# Shaping a minibinder to a site of helices and loops

A phenylalanine on a loop, next to a stretch of helical surface, marked the binding site on the target, ribosomal RNA large subunit methyltransferase H. The binder was a three-helix miniprotein of 71 residues. All structures and binding outcomes here were computed, and none was measured.

Target sequence: MIKIIAIGKIKEKPMQALIQEYEKRLKPIHSVEMIELTNSNKSDVTSIIEDECQRILEKIDDRDYVVLMDLSGKDLDSVSMSEKIMDLIDMGKPITFIIGGSHGVNQSIRERSNYRWKISNLTFPHQLVRLMLYEQVYRFFMISKNHPYHK

Starting binder: GEGFSYDPSKMDSEAFEKAAQQLKEVLREAESLSLEEYSEKTREALVNLAEAMAKGSSPEAMEEFRRWLRQ

In silico complex, binder last:
Amino acid sequence: MIKIIAIGKIKEKPMQALIQEYEKRLKPIHSVEMIELTNSNKSDVTSIIEDECQRILEKIDDRDYVVLMDLSGKDLDSVSMSEKIMDLIDMGKPITFIIGGSHGVNQSIRERSNYRWKISNLTFPHQLVRLMLYEQVYRFFMISKNHPYHK
Amino acid sequence: GEGFSYDPSKMDSEAFEKAAQQLKEVLREAESLSLEEYSEKTREALVNLAEAMAKGSSPEAMEEFRRWLRQ
């Protein structure tokens, strides 16, 4: 089971369609669940972050291996990341990826995370981060299936 | 580092839709592509998508994004 928790909604129809295509391609391969949480309605940045992080924590099971998408995280190439993720899957470990809101996350999320993964030194729009994560997840299974046999 | 400048009102909508279609076509072919072919076609489409979304972002920001995609 792979779970993706993200703050915010994707409004762009072409982007929604792309993500749906990834979901369609992943469905026969592995269970992937998207949990899309609404942005906080609080008025100050500190309260927004705290509210959003509490909502995220409530969706994480104690057994989950948690990967935080984070600018201060580690650079790990796709092959090495694929090996890490596929090992966890083989052990039956539930995996949760977190994409925080536009203001980022607080220490409670960083402390809960088992791994902080840096996609790039750039801050991306959350829609693009979400698309890139779906692409990476699909790629993990393509790398794993680069052996010579079929389903 | 620096972030993408993303403003939906300033996005190149035609370029965005073209890049989205390009990526969708890569996904339709994905199981018939080698990993290397899939990676190259996907990188090309994602660069085009990011350029459409990030109109006005610095060349340095786009170079960093391309570098990440080659990993």

Each variant carried changes to the binder and was compared with the baseline, the best design up to that point.

## Helix 1 and the start of helix 2

The first variant was L27→I/E31→G, both in helix 1. L27 had rested against target E21 and Y22, while E31 only grazed target Y138. The binder bearing these changes was predicted to bind better than the start, and it became the baseline. I27 kept both partners and added a backbone hydrogen bond to target R25. Binder Y38 and T42 gained hydrogen bonds to target Y22 and R139, respectively. The helices may have settled more snugly, though neither change could be credited alone.

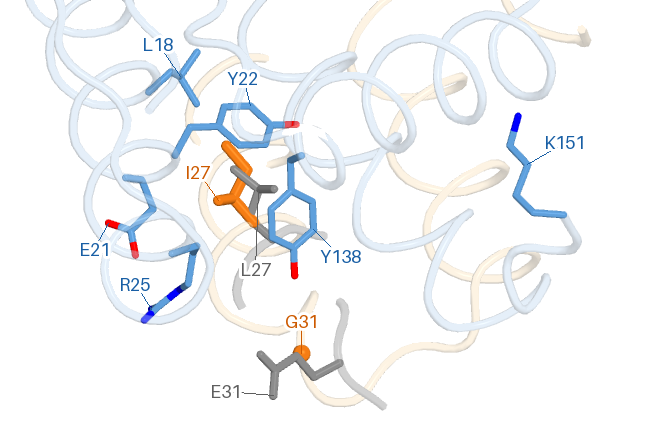
L27→I/E31→G near target E21, Y22, R25 and Y138, with old side chains in gray, new in orange and target residues in blue. Throughout, dashed lines are the polar contacts of just the one model drawn; the text counts only contacts that most of the models share.

Next came L35→D/Y38→F/E64→R. In helix 2, L35 had touched target I143, and Y38 had hydrogen-bonded to target Y22 and E135 while lying against Y138, R139 and M142. In helix 3, E64 had met target N121 and L122. The combination badly hurt predicted binding. The binder shifted, with D35 forming a salt bridge to target R25 and F38 moving to target L18, E21, Y22 and R25. Losing a hydrophobic contact and a bonding hydroxyl together probably unseated helix 2.

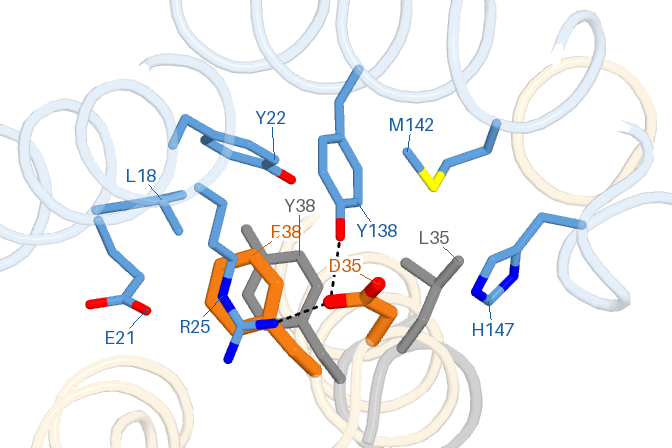
Y38→F and L35→D near target Y22, R25 and Y138, with the old binder laid onto the new pose.

## The N-terminal loop and helix 3

F4→L/I27→V/W68→Y made three side chains smaller. F4, in the N-terminal loop, had covered target F124, P125 and L128, and I27 had sat against target E21 and Y22. W68, in helix 3, had touched target I119, S120, M132 and Q136 and hydrogen-bonded to the I119 backbone. Modelled with the target, this variant appeared to bind more strongly, and it became the baseline. L4 touched target F124 and made a backbone-to-backbone hydrogen bond with T123. V27 lay against target E21, Y22 and R25, and Y68 kept target I119, S120 and M132. Less bulk may have allowed a closer fit, as new contacts with target E12 and P14 suggested.

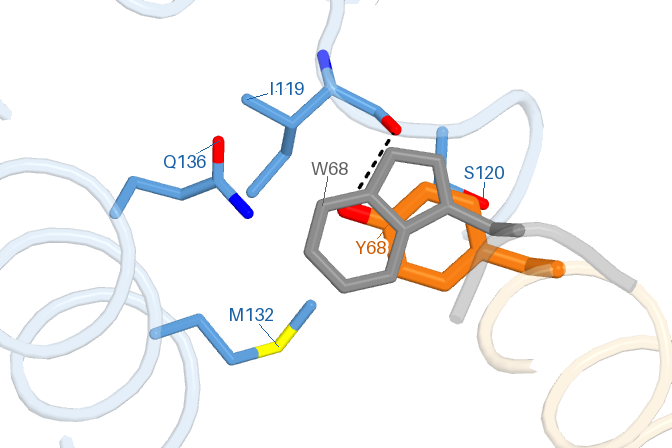
W68→Y beside target I119, S120, M132 and Q136.

T42→V/Y68→F removed two hydroxyls. T42, in helix 2, had touched target E135, and Y68 had touched target I119, S120 and M132. The computed verdict was a loss. Both new residues kept those partners, but binder Y38 lost its hydrogen bond to target Y22, and binder L49 left target L131. The cost may have been indirect, or valine may have suited the charged neighbour less well.

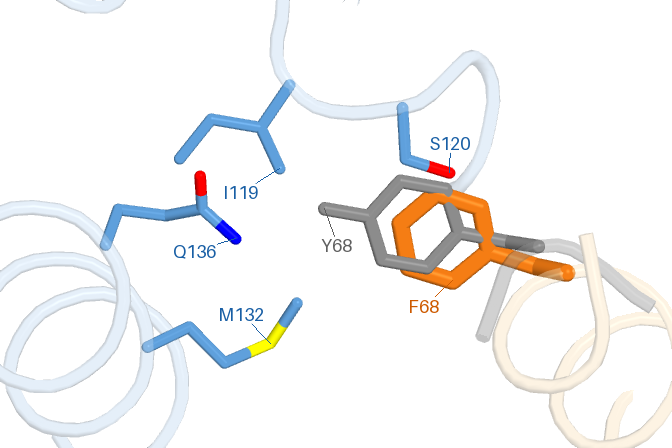
Y68→F beside target I119, S120, M132 and Q136.

In L4→F/A15→G/Y68→F, L4 had engaged target T123 and F124, A15 in helix 1 had no lasting partner, and Y68 had lain on the patch around target M132. With these changes introduced, the prediction was weaker binding. F4 added target P125, but F68 lost target I119. Binder E2 lost its backbone bond to target T123, and binder L49 again left target L131. Glycine might also have loosened helix 1.

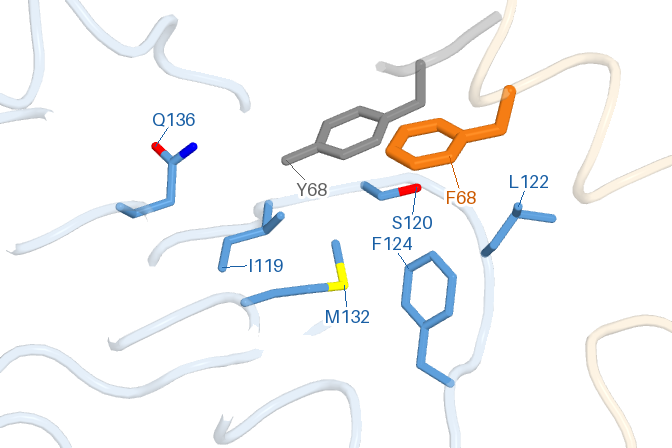
Y68→F among target I119, S120, F124 and M132.

## The faces of helices 1 and 2

L23→Q/R28→K/L35→V followed. In helix 1, L23 had touched target L18 and L131, and R28 had touched target E21 and the similarly charged R25. L35 had rested on target I143. This binder was predicted to hold the target about as well as the baseline, which was retained. Q23 kept target L18 and hydrogen-bonded to Y22, K28 kept both neighbours, and V35 moved to target M142 and N146. Gains and losses may have cancelled.

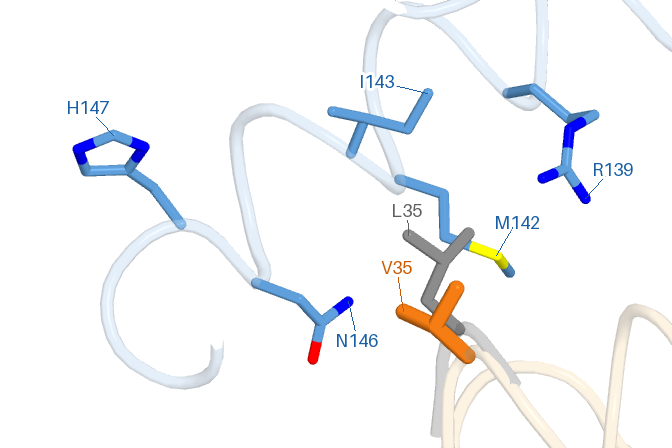
L35→V near target M142, I143 and N146.

## Around target F124 and M132

L4→F/T42→V altered the leucine at target T123 and F124 and the threonine at target E135. The pair hurt predicted binding. F4 spread over target F124, P125 and L128 but lacked the backbone bond to T123, while V42 stayed on target E135. Binder L49 lost target L131, so the broader ring contact perhaps came at the expense of packing elsewhere.

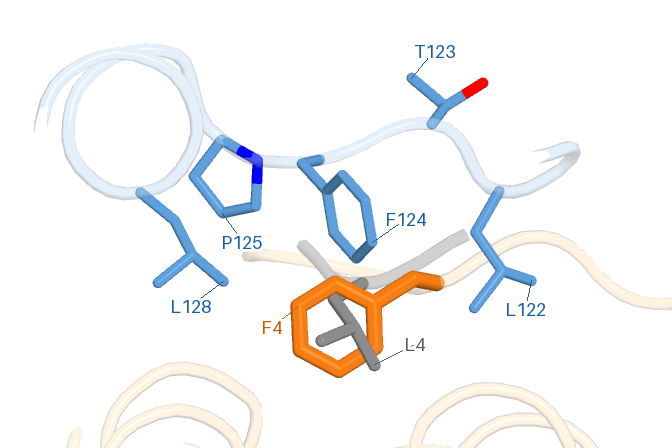
L4→F beside target T123, F124, P125 and L128.

In E2→D/V27→P/Y68→V, loop residue E2 had paired with the backbone of target T123. V27 had touched target E21, Y22 and R25, and Y68 target I119, S120 and M132. In the modelled complex, this variant seemed a far weaker binder. D2 still bonded to target T123, and V68 kept its partners and added target F124, but P27 made no lasting contact. Proline lacks the backbone NH that a helix needs, so distortion of helix 1 was a likely cause.

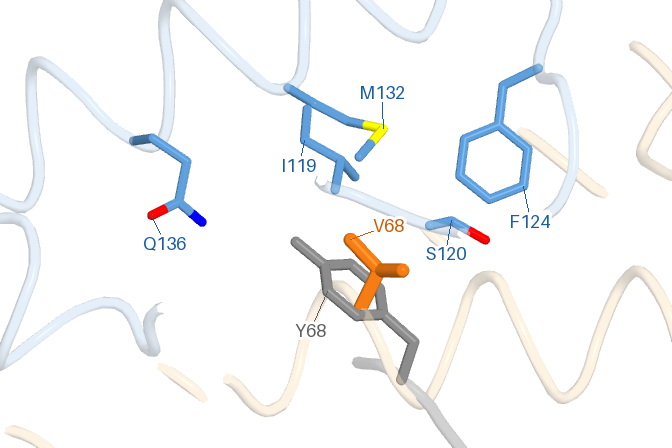
Y68→V near target I119, S120, F124 and M132.

L4→F/Y68→F placed phenylalanine where leucine had met target T123 and F124, and where tyrosine had met target I119, S120 and M132. The predicted verdict was a loss. F68 kept its partners and F4 added target P125, but both backbone bonds to target T123 disappeared, as did binder L49's contact with target L131. This pair was therefore unfavorable even without A15→G, possibly because it disturbed the loop pairing.

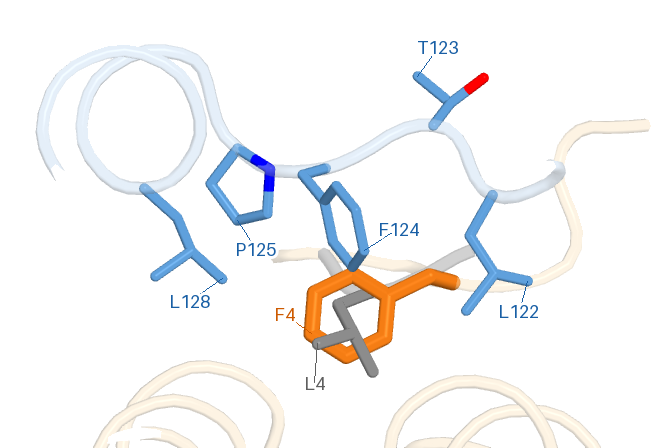
L4→F near target T123, F124 and P125.

K24→L/V27→I/Y68→F came next. K24, in helix 1, had touched target E21, V27 had spanned target E21, Y22 and R25, and Y68 had occupied the patch around target M132. The binder bearing these changes was expected to bind about as well as the baseline and was not carried forward. L24 added target L18, while I27 lost target R25 and F68 lost target I119. Either Y68→F cost little, or new hydrophobic packing on target L18 offset it.

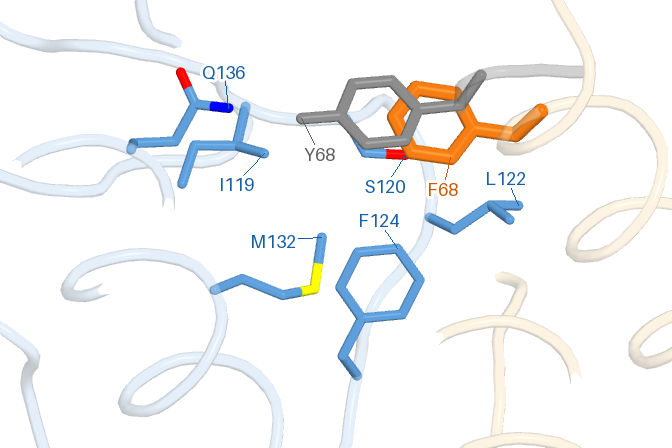
Y68→F near target I119, S120, L122 and M132.

## The binder's loops and neighbouring helices

L4→R/L33→F/S34→N changed two loops. L4 had engaged target T123 and F124, whereas L33 and S34 had only brushed target M142. Once these changes were introduced, predicted binding fell sharply. No reliable bound arrangement emerged, so contacts could not explain the result. A charged arginine would plausibly fit poorly against target F124, though the other changes could have contributed.

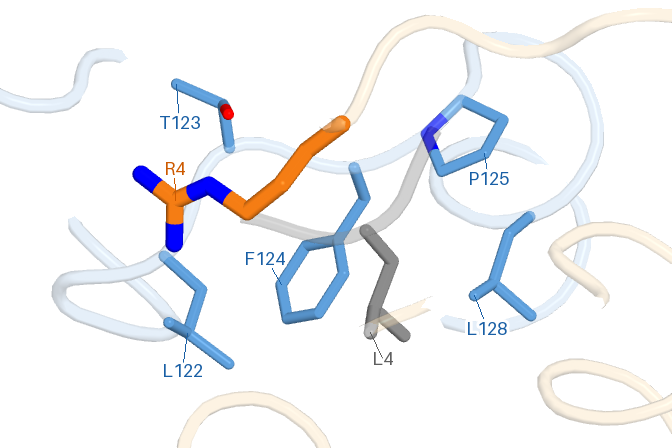
L4→R near target T123, F124 and P125, with the variant laid onto the earlier design's pose.

In A30→L/L35→A/L46→I, A30 in helix 1 had sat against target Y138, and L35 and L46 in helix 2 had touched target I143 and L131, respectively. These changes greatly hurt modelled binding. The binder moved: L30 barely reached target R25, A35 had no steady partner, and I46 only skimmed target L128, M132 and E135. Adding bulk at one spot while removing or reshaping it at others probably spoiled the fit.

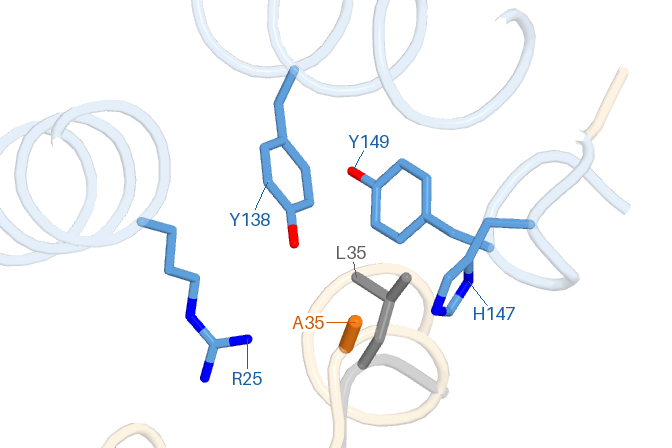
L35→A with target R25, Y138, H147 and Y149, the old binder laid onto the new pose.

K24→N/E64→F replaced the lysine on target E21 and the glutamate on target L122. Modelled in complex, the variant seemed about as good a binder as the baseline, which stayed. N24 kept target E21, and F64 lay against target T123 and F124. Binder E2 lost its backbone bond to target T123, which may have balanced the new aromatic packing.

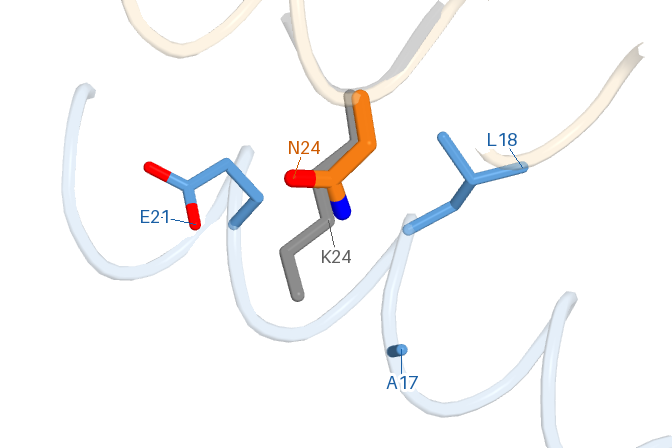
K24→N beside target A17, L18 and E21.

## Target L131 and the surrounding surface

In K24→E/L49→P, K24 had touched target E21, and L49 in helix 2 had touched target L131. The computed verdict was a large loss. The binder could not be placed with confidence, leaving only chemical inference. Proline may have disrupted helix 2, and E24 may have repelled target E21.

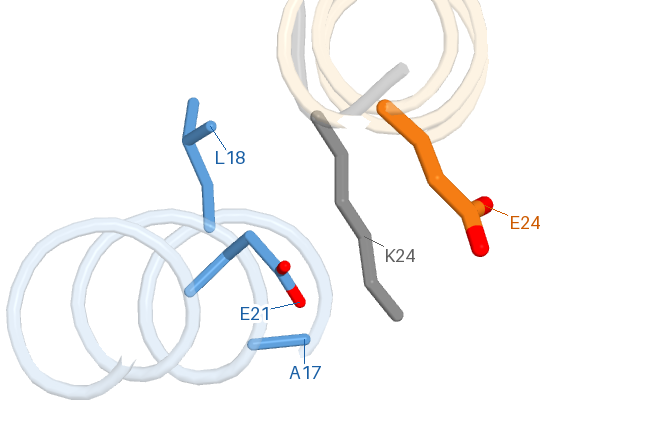
K24→E near target A17, L18 and E21, with the variant laid onto the earlier design's pose.

In G3→A/L4→F/Y68→I, loop residue G3 had grazed target L122 and T123, L4 had met target T123 and F124, and Y68 had covered target I119, S120 and M132. With these changes in place, binding was predicted to weaken. A3 only brushed target T123, F4 kept the backbone bond and added target P125 and L128, and I68 retained only target S120. Binder Y6 lost its hydrogen bond to target E12, and binder L49 left target L131. These losses probably outweighed the ring's extra reach.

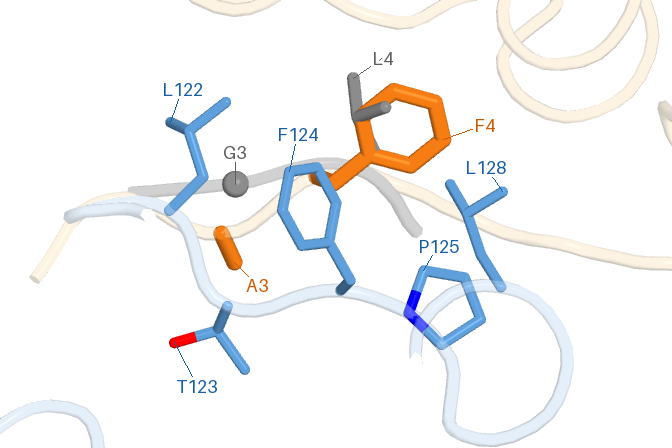
L4→F and G3→A beside target L122, T123, F124 and P125.

In Y6→F/L49→N, loop residue Y6 had hydrogen-bonded to target E12 and lain against E12 and P125, while L49 had rested on target L131. This binder was predicted to bind far worse than the baseline. It gave no trustworthy pose from which to read contacts. Phenylalanine lacks the bonding hydroxyl, and polar asparagine suits neither a helix nor a leucine partner well, so either change could have mattered.

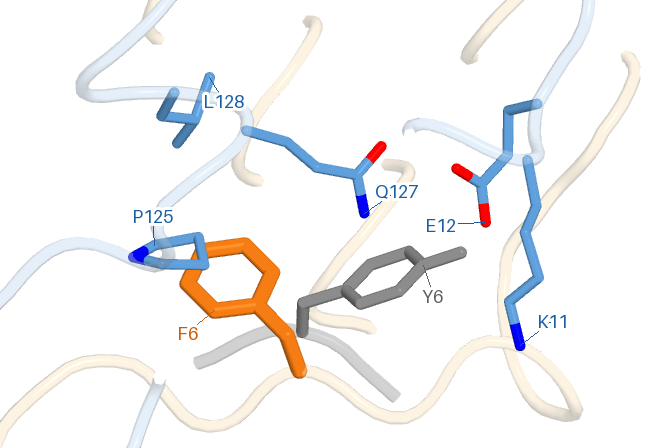
Y6→F near target E12, P125 and Q127, with the variant laid onto the earlier design's pose.

## The whole interface

The best design came from the third variant and differed from the start by F4→L/L27→V/E31→G/W68→Y. It was predicted to bind far better than the start, with a confidently modelled interface.

Final binder: GEGLSYDPSKMDSEAFEKAAQQLKEVVREAGSLSLEEYSEKTREALVNLAEAMAKGSSPEAMEEFRRYLRQ

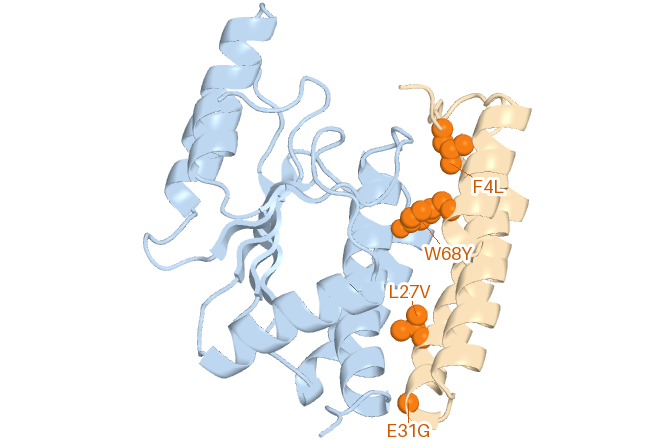
The final complex, with the target in pale blue, the binder in pale orange and side chains that differ from the start as orange spheres.

At the target's loops, the predictions favored backbone pairing of binder positions 2 and 4 with target T123, leucine at 4 against target F124, and tyrosine at 6 bonding to target E12. Every variant restoring F4 was predicted to be weaker, although that change was never tested alone. In helix 3, they favored tyrosine at 68 near target I119 and M132, alongside the unchanged binder F65.

Along the target's helices, they favored compact side chains at binder positions 27 and 30, a hydrophobic one at 35, and tyrosine at 38 bridging target Y22 and E135, with threonine nearby at 42. Leucine at 49 appeared important, since several weaker variants lost its contact with target L131. Binder positions 23, 24, 28 and 64 tolerated some substitutions. Because changes always came in groups, these preferences remained inferences. With that caution, the predictions argued against proline in the helices, charge at positions 4 and 35, a polar residue at 49, and removing the hydroxyls of binder Y6 and Y38.